# Fitting two helices to an exposed hydrophobic patch

Oily side chains on a protein surface pose a chemical problem: a binder has to shield them from water while accommodating the charged groups beside them. The site here, on a twin-arginine translocation pathway signal protein from Alphaproteobacteria, was a largely helical patch of phenylalanine, isoleucine and leucines bordered by glutamates.

Target sequence: MDYATDPVSGYALGGRDPVAYFIDRMPREGDRRHELRWDDTVWMFVNEGNRAAFEKDPQIYAPHLRGCDPLALAEGFVTIGNPLIFALHEGRLLLFHSEINRFLFLSDPASLLAEAQTRARAQGCSR

Starting minibinder, 63 residues: QPPEDNPKIRRLRRVMKEQIRDAVAAGFKDPDEDGPDGVLADLISFLAWFKEDEPDVYDYVLA

All structures and changes in binding described here came from computation, and none was observed experimentally.

The binder's first helix laid Leu12 across the target's Ile100, Phe103 and Leu104, while its Lys8 paired with target Glu75. Its second helix brought Leu43, Phe46 and Trp49 to the site.

## The face of helix 2

The first variant, F46G, was predicted to be harmful. The binder's Phe46 had rested against the target's Glu99, Ile100 and Phe103, and with glycine the model found no reliable placement. Losing the ring probably cost packing, and glycine may also have loosened the helix.

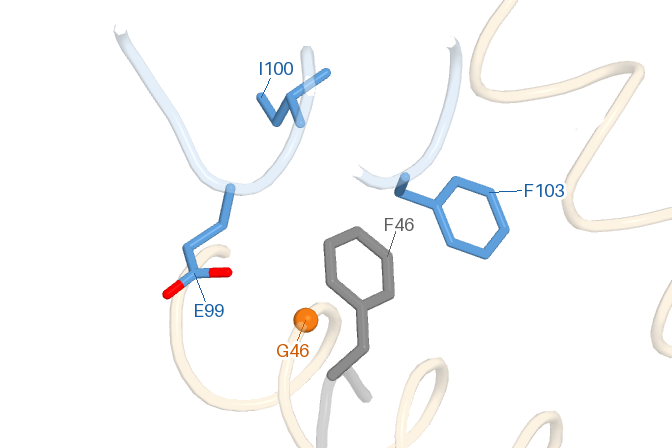
F46G, with the old side chain in gray, the new residue in orange, and target Glu99, Ile100 and Phe103 in blue. Throughout, dashed lines are the polar contacts of just the one model drawn; only those that persist from model to model count as bonds in the text.

D42I was expected to be a far stronger binder and became the baseline, the design on which further variants were built. Aspartate had made no lasting target contact, whereas isoleucine lay against the target's Phe103 and Leu106. The gain could have come from the added packing or from removing a negative charge beside an oily surface.

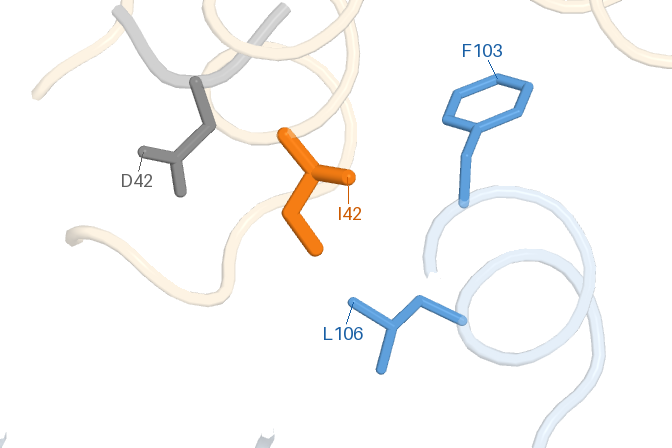
D42I beside target Phe103 and Leu106.

By the model, F50L made binding more likely, and it joined D42I in the baseline. Phenylalanine had only grazed target Ile100, and leucine held no steady contact. The binder's Val15 also lost target Phe103, and its Trp49 lost target Ile100, so the contacts did not explain the gain.

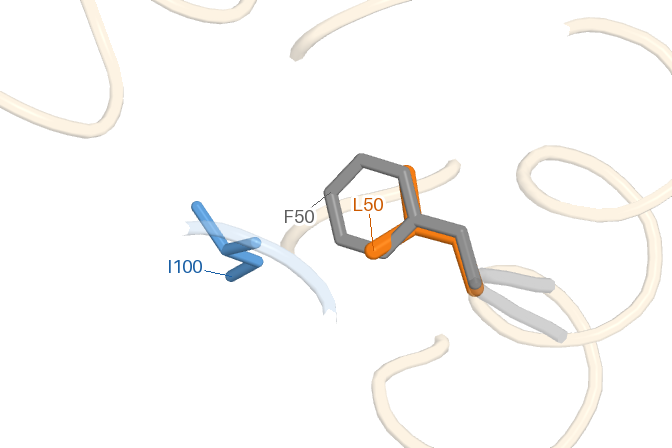
F50L beside target Ile100.

## Around the rim

Q19L, on helix 1, was expected to give a weaker binder. Both side chains touched target Phe103, although the binder's Phe46 lost contact with target Glu99. A polar residue may have better suited a position at the edge of the patch.

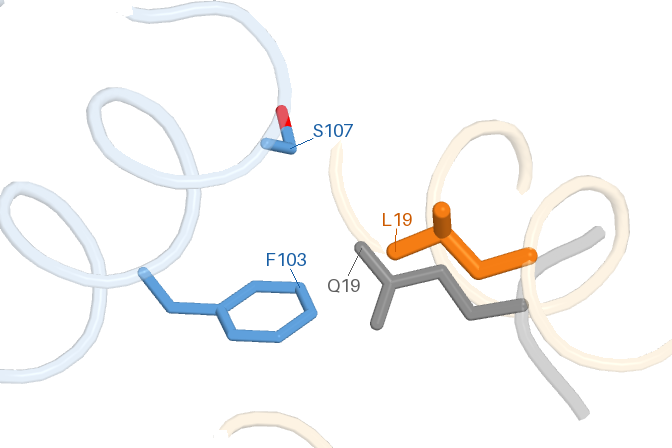
Q19L with target Phe103 and Ser107.

On helix 2, D53N was predicted to be harmless but no help, and the baseline stood. Neither the acid nor the amide engaged the target consistently, so this charge apparently mattered little.

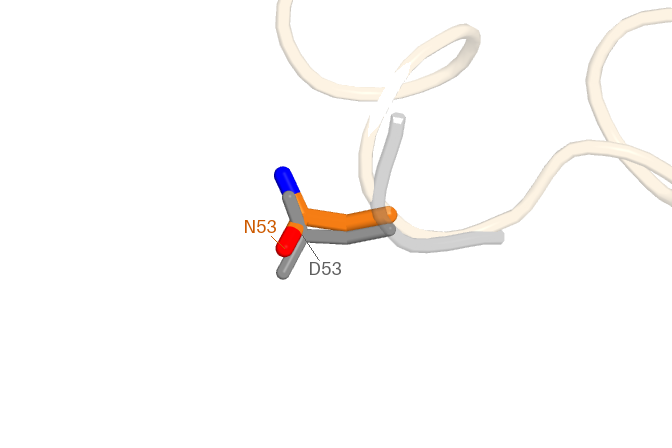
D53N, with no target residue near enough to be drawn.

I42R left the design about as likely to bind, by the model, and was not kept. Isoleucine had covered the target's Phe103 and Leu106, while arginine merely brushed Leu106. That tolerance suggested that the earlier gain here owed more to removing aspartate than to adding packing.

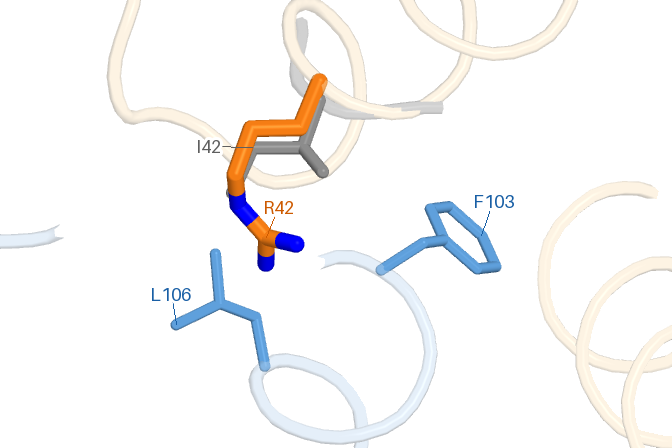
I42R with target Phe103 and Leu106.

## The early turns of helix 1

With K8V, the model judged binding less likely. Lysine had formed a salt bridge to target Glu75, hydrogen-bonded to Asn101 and lain along Ile100 and Leu104. Valine only skimmed these and target Leu71, probably for lack of reach. Elsewhere, the binder's Ile9, Trp49 and Leu50 picked up target Ile100, while its Ile42 and Phe46 lost target Leu106 and Glu99, respectively.

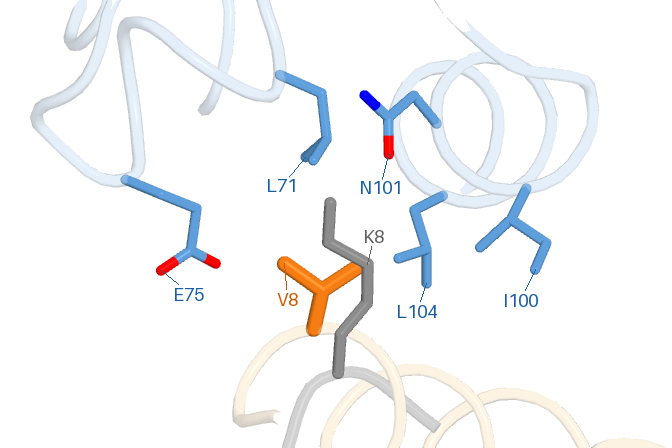
K8V among target Leu71, Glu75, Ile100, Asn101 and Leu104.

L12R was predicted to be very harmful. Leucine had nestled among the target's Ile100, Phe103 and Leu104. With arginine the binder sat differently, and the new side chain met target Phe77 instead. Burying a charge in the original spot was presumably too costly.

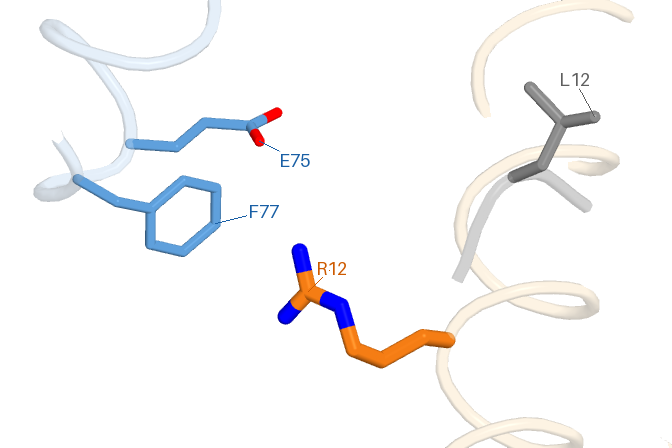
L12R, with the old binder laid onto the new pose, near target Glu75 and Phe77.

The prediction for R11K was neutral, and arginine stayed. Lysine preserved the salt bridge to target Glu75 but gave up contact with Leu104, suggesting that this bit of packing was dispensable.

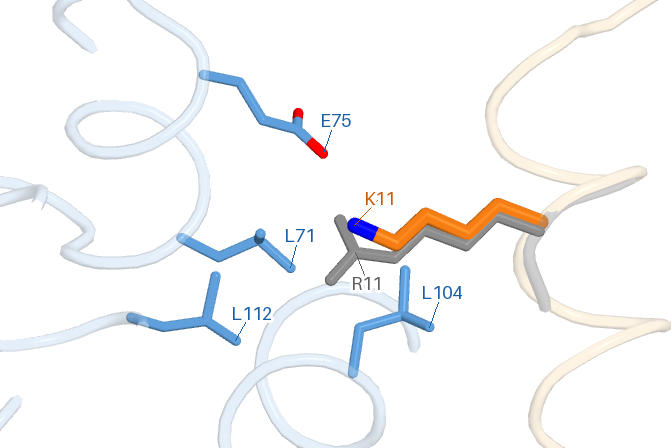
R11K with target Leu71, Glu75, Leu104 and Leu112.

R11L was expected to bind about as strongly as the baseline and was not carried forward. Leucine made the opposite trade, keeping target Leu104 and losing the bridge to Glu75. Neither interaction seemed essential while the other remained.

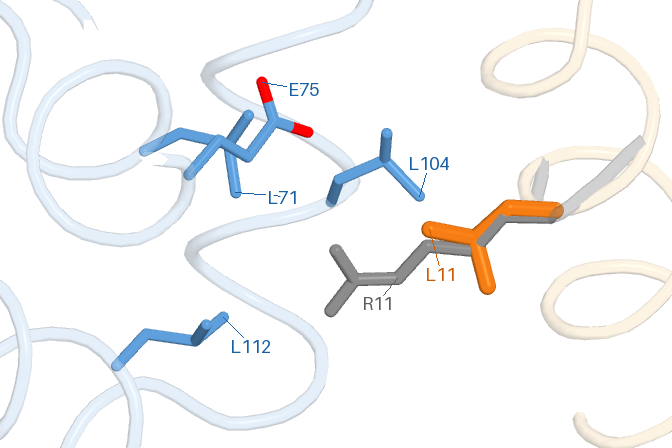
R11L with target Leu71, Glu75, Leu104 and Leu112.

## The middle of helix 2

L43N made the design far less likely to bind, by the model. Leucine had pressed against target Phe103, which asparagine scarcely reached. The binder's Lys8 lost its salt bridge and its Ile42 lost target Leu106, although its Trp49 and Leu50 gained target Ile100. A polar amide was probably a poor neighbor for the aromatic ring.

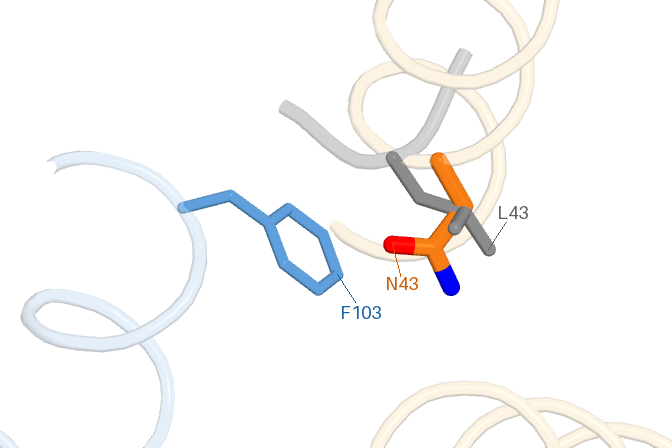
L43N beside target Phe103.

A weaker binder was expected from F46A. Of the ring's target partners, alanine retained Phe103 but not Glu99 or Ile100. Contacts shifted around the binder's Lys8 and Val15, and its Ser45 gained a hydrogen bond to target Glu99, but these apparently could not replace the missing bulk.

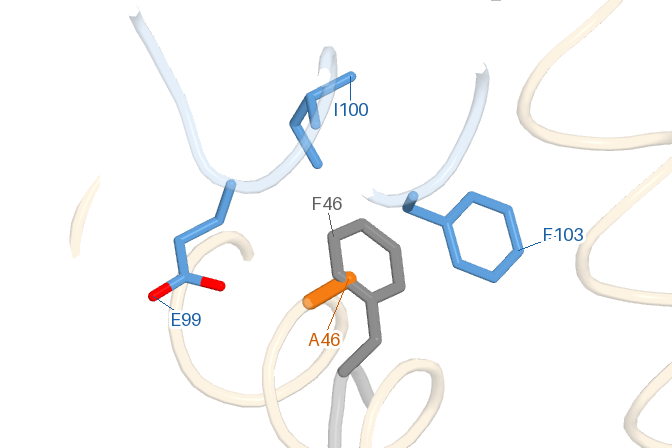
F46A with target Glu99, Ile100 and Phe103.

F46Y was predicted to be severely harmful. Where phenylalanine had fitted against the target's Glu99, Ile100 and Phe103, one added hydroxyl left the binder without a dependable position. There may have been no room for that group, or no hydrogen-bond partner to offset its burial.

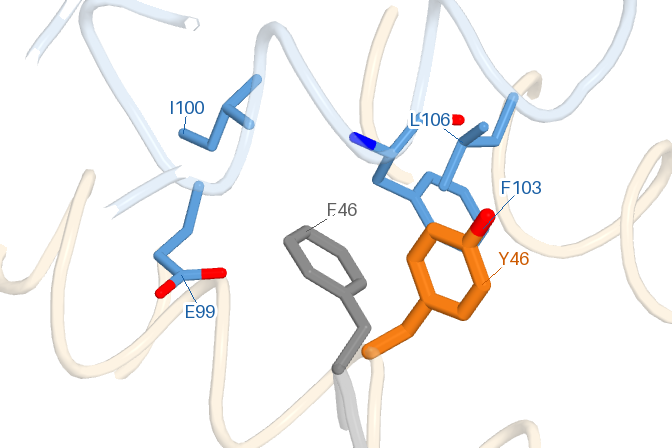
F46Y laid onto the earlier design's pose, with target Glu99, Ile100, Phe103 and Leu106.

The L43R variant was expected to be a much weaker binder. Arginine still contacted target Phe103, but the binder's Gln19 and Ile42 came off that ring, and its Lys8 lost the bridge to target Glu75. As with asparagine, a polar group here seemed to disturb the wider interface.

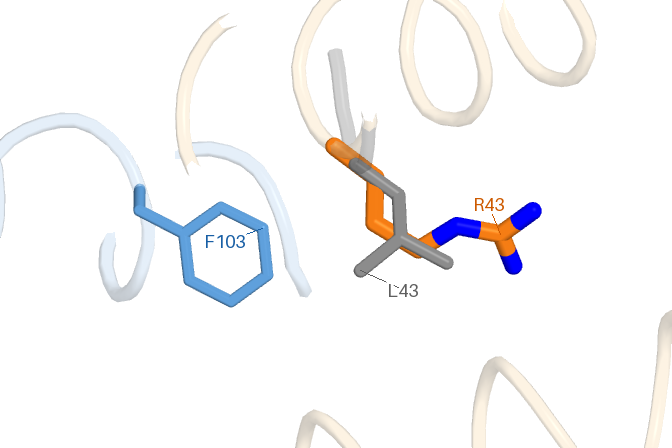
L43R beside target Phe103.

## Around the target's Phe103 and Leu104

M16V, on helix 1, was predicted to be helpful and entered the baseline alongside D42I/F50L. Valine touched target Phe103 as methionine had, and the binder's Val15 regained that ring, while its Phe46 lost target Glu99. The compact side chain may have let its neighbor settle closer.

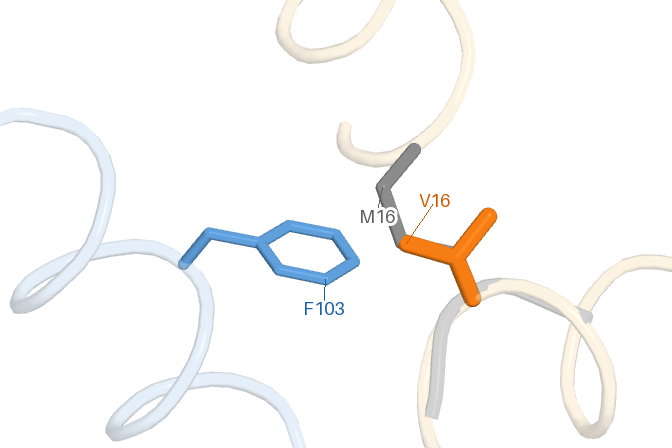
M16V beside target Phe103.

On helix 2, I42Y made binding neither more nor less likely in the model, so isoleucine remained. Tyrosine kept the contacts with target Phe103 and Leu106 and added hydrogen bonds to the target's Arg102 and Phe103 backbone. The binder's Leu50 also reached target Ile100. The new bonds perhaps only replaced bonds to water.

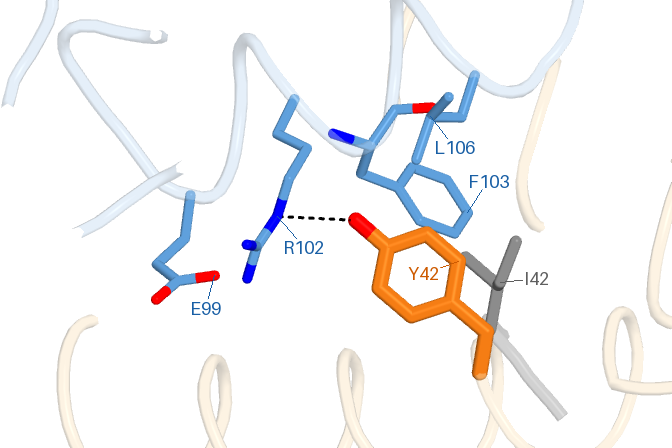
I42Y with target Glu99, Arg102, Phe103 and Leu106.

Back on helix 1, K8L was predicted to be harmless, with no gain to carry forward. Leucine lost lysine's polar links to target Glu75 and Asn101 but still lay against Ile100 and Leu104. Set beside the valine result, this suggested that reaching the hydrophobic surface mattered more than charge.

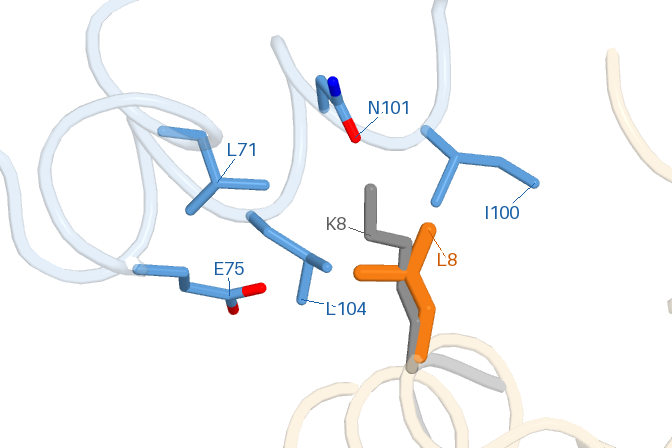
K8L among target Leu71, Glu75, Ile100, Asn101 and Leu104.

By the model, V15W was far less likely to bind. Valine had sat against the target's Phe103 and Leu104, and with tryptophan no convincing complex emerged. The large indole probably could not fit between helix 1 and the target.

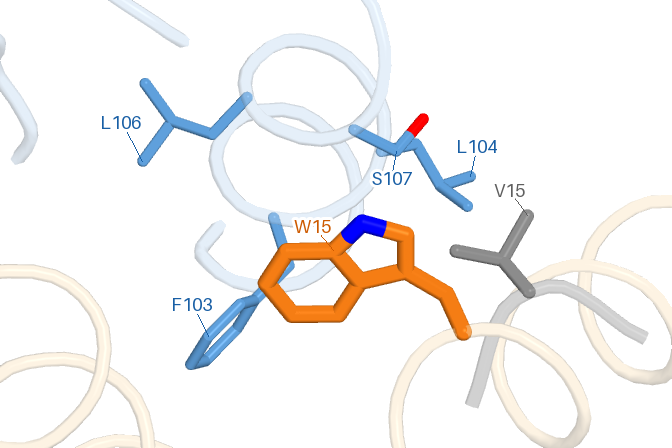
V15W with target Phe103, Leu104, Leu106 and Ser107.

## The interface as a whole

The best design overall carried M16V/D42I/F50L. It was expected to be a far stronger binder than the start, and its interface was modelled with confidence.

Final sequence: QPPEDNPKIRRLRRVVKEQIRDAVAAGFKDPDEDGPDGVLAILISFLAWLKEDEPDVYDYVLA

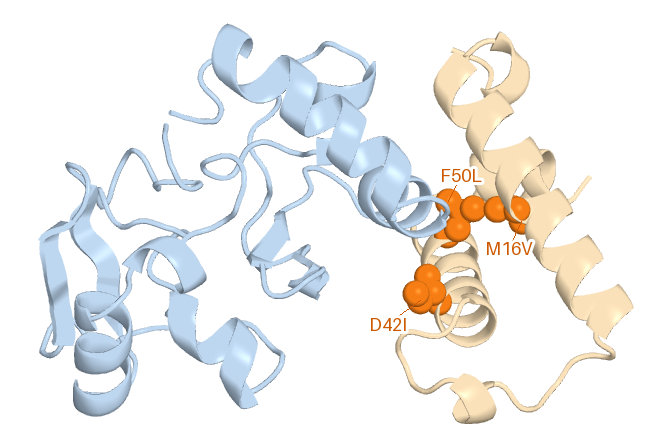
The final complex, with the target in pale blue, the binder in pale orange and side chains that differ from the start as orange spheres.

The predictions favored a closely fitted nonpolar surface over the target's Ile100, Phe103 and Leu104. On the binder, that meant leucines at 12 and 43, phenylalanine at 46 and compact valines at 15 and 16. Position 8 needed the reach of lysine or leucine, while glutamine was preferred to leucine at 19, and leucine to phenylalanine at 50. Positions 11 and 53 tolerated the mutations tried, and 42 accepted isoleucine, arginine or tyrosine.

The choices to avoid, by the model, were aspartate at 42, arginine at 12, polar or charged residues at 43, a bulky ring at 15, and either trimming Phe46 or giving it a hydroxyl. This target appeared to reward a snug hydrophobic center more than extra polar bonds around it.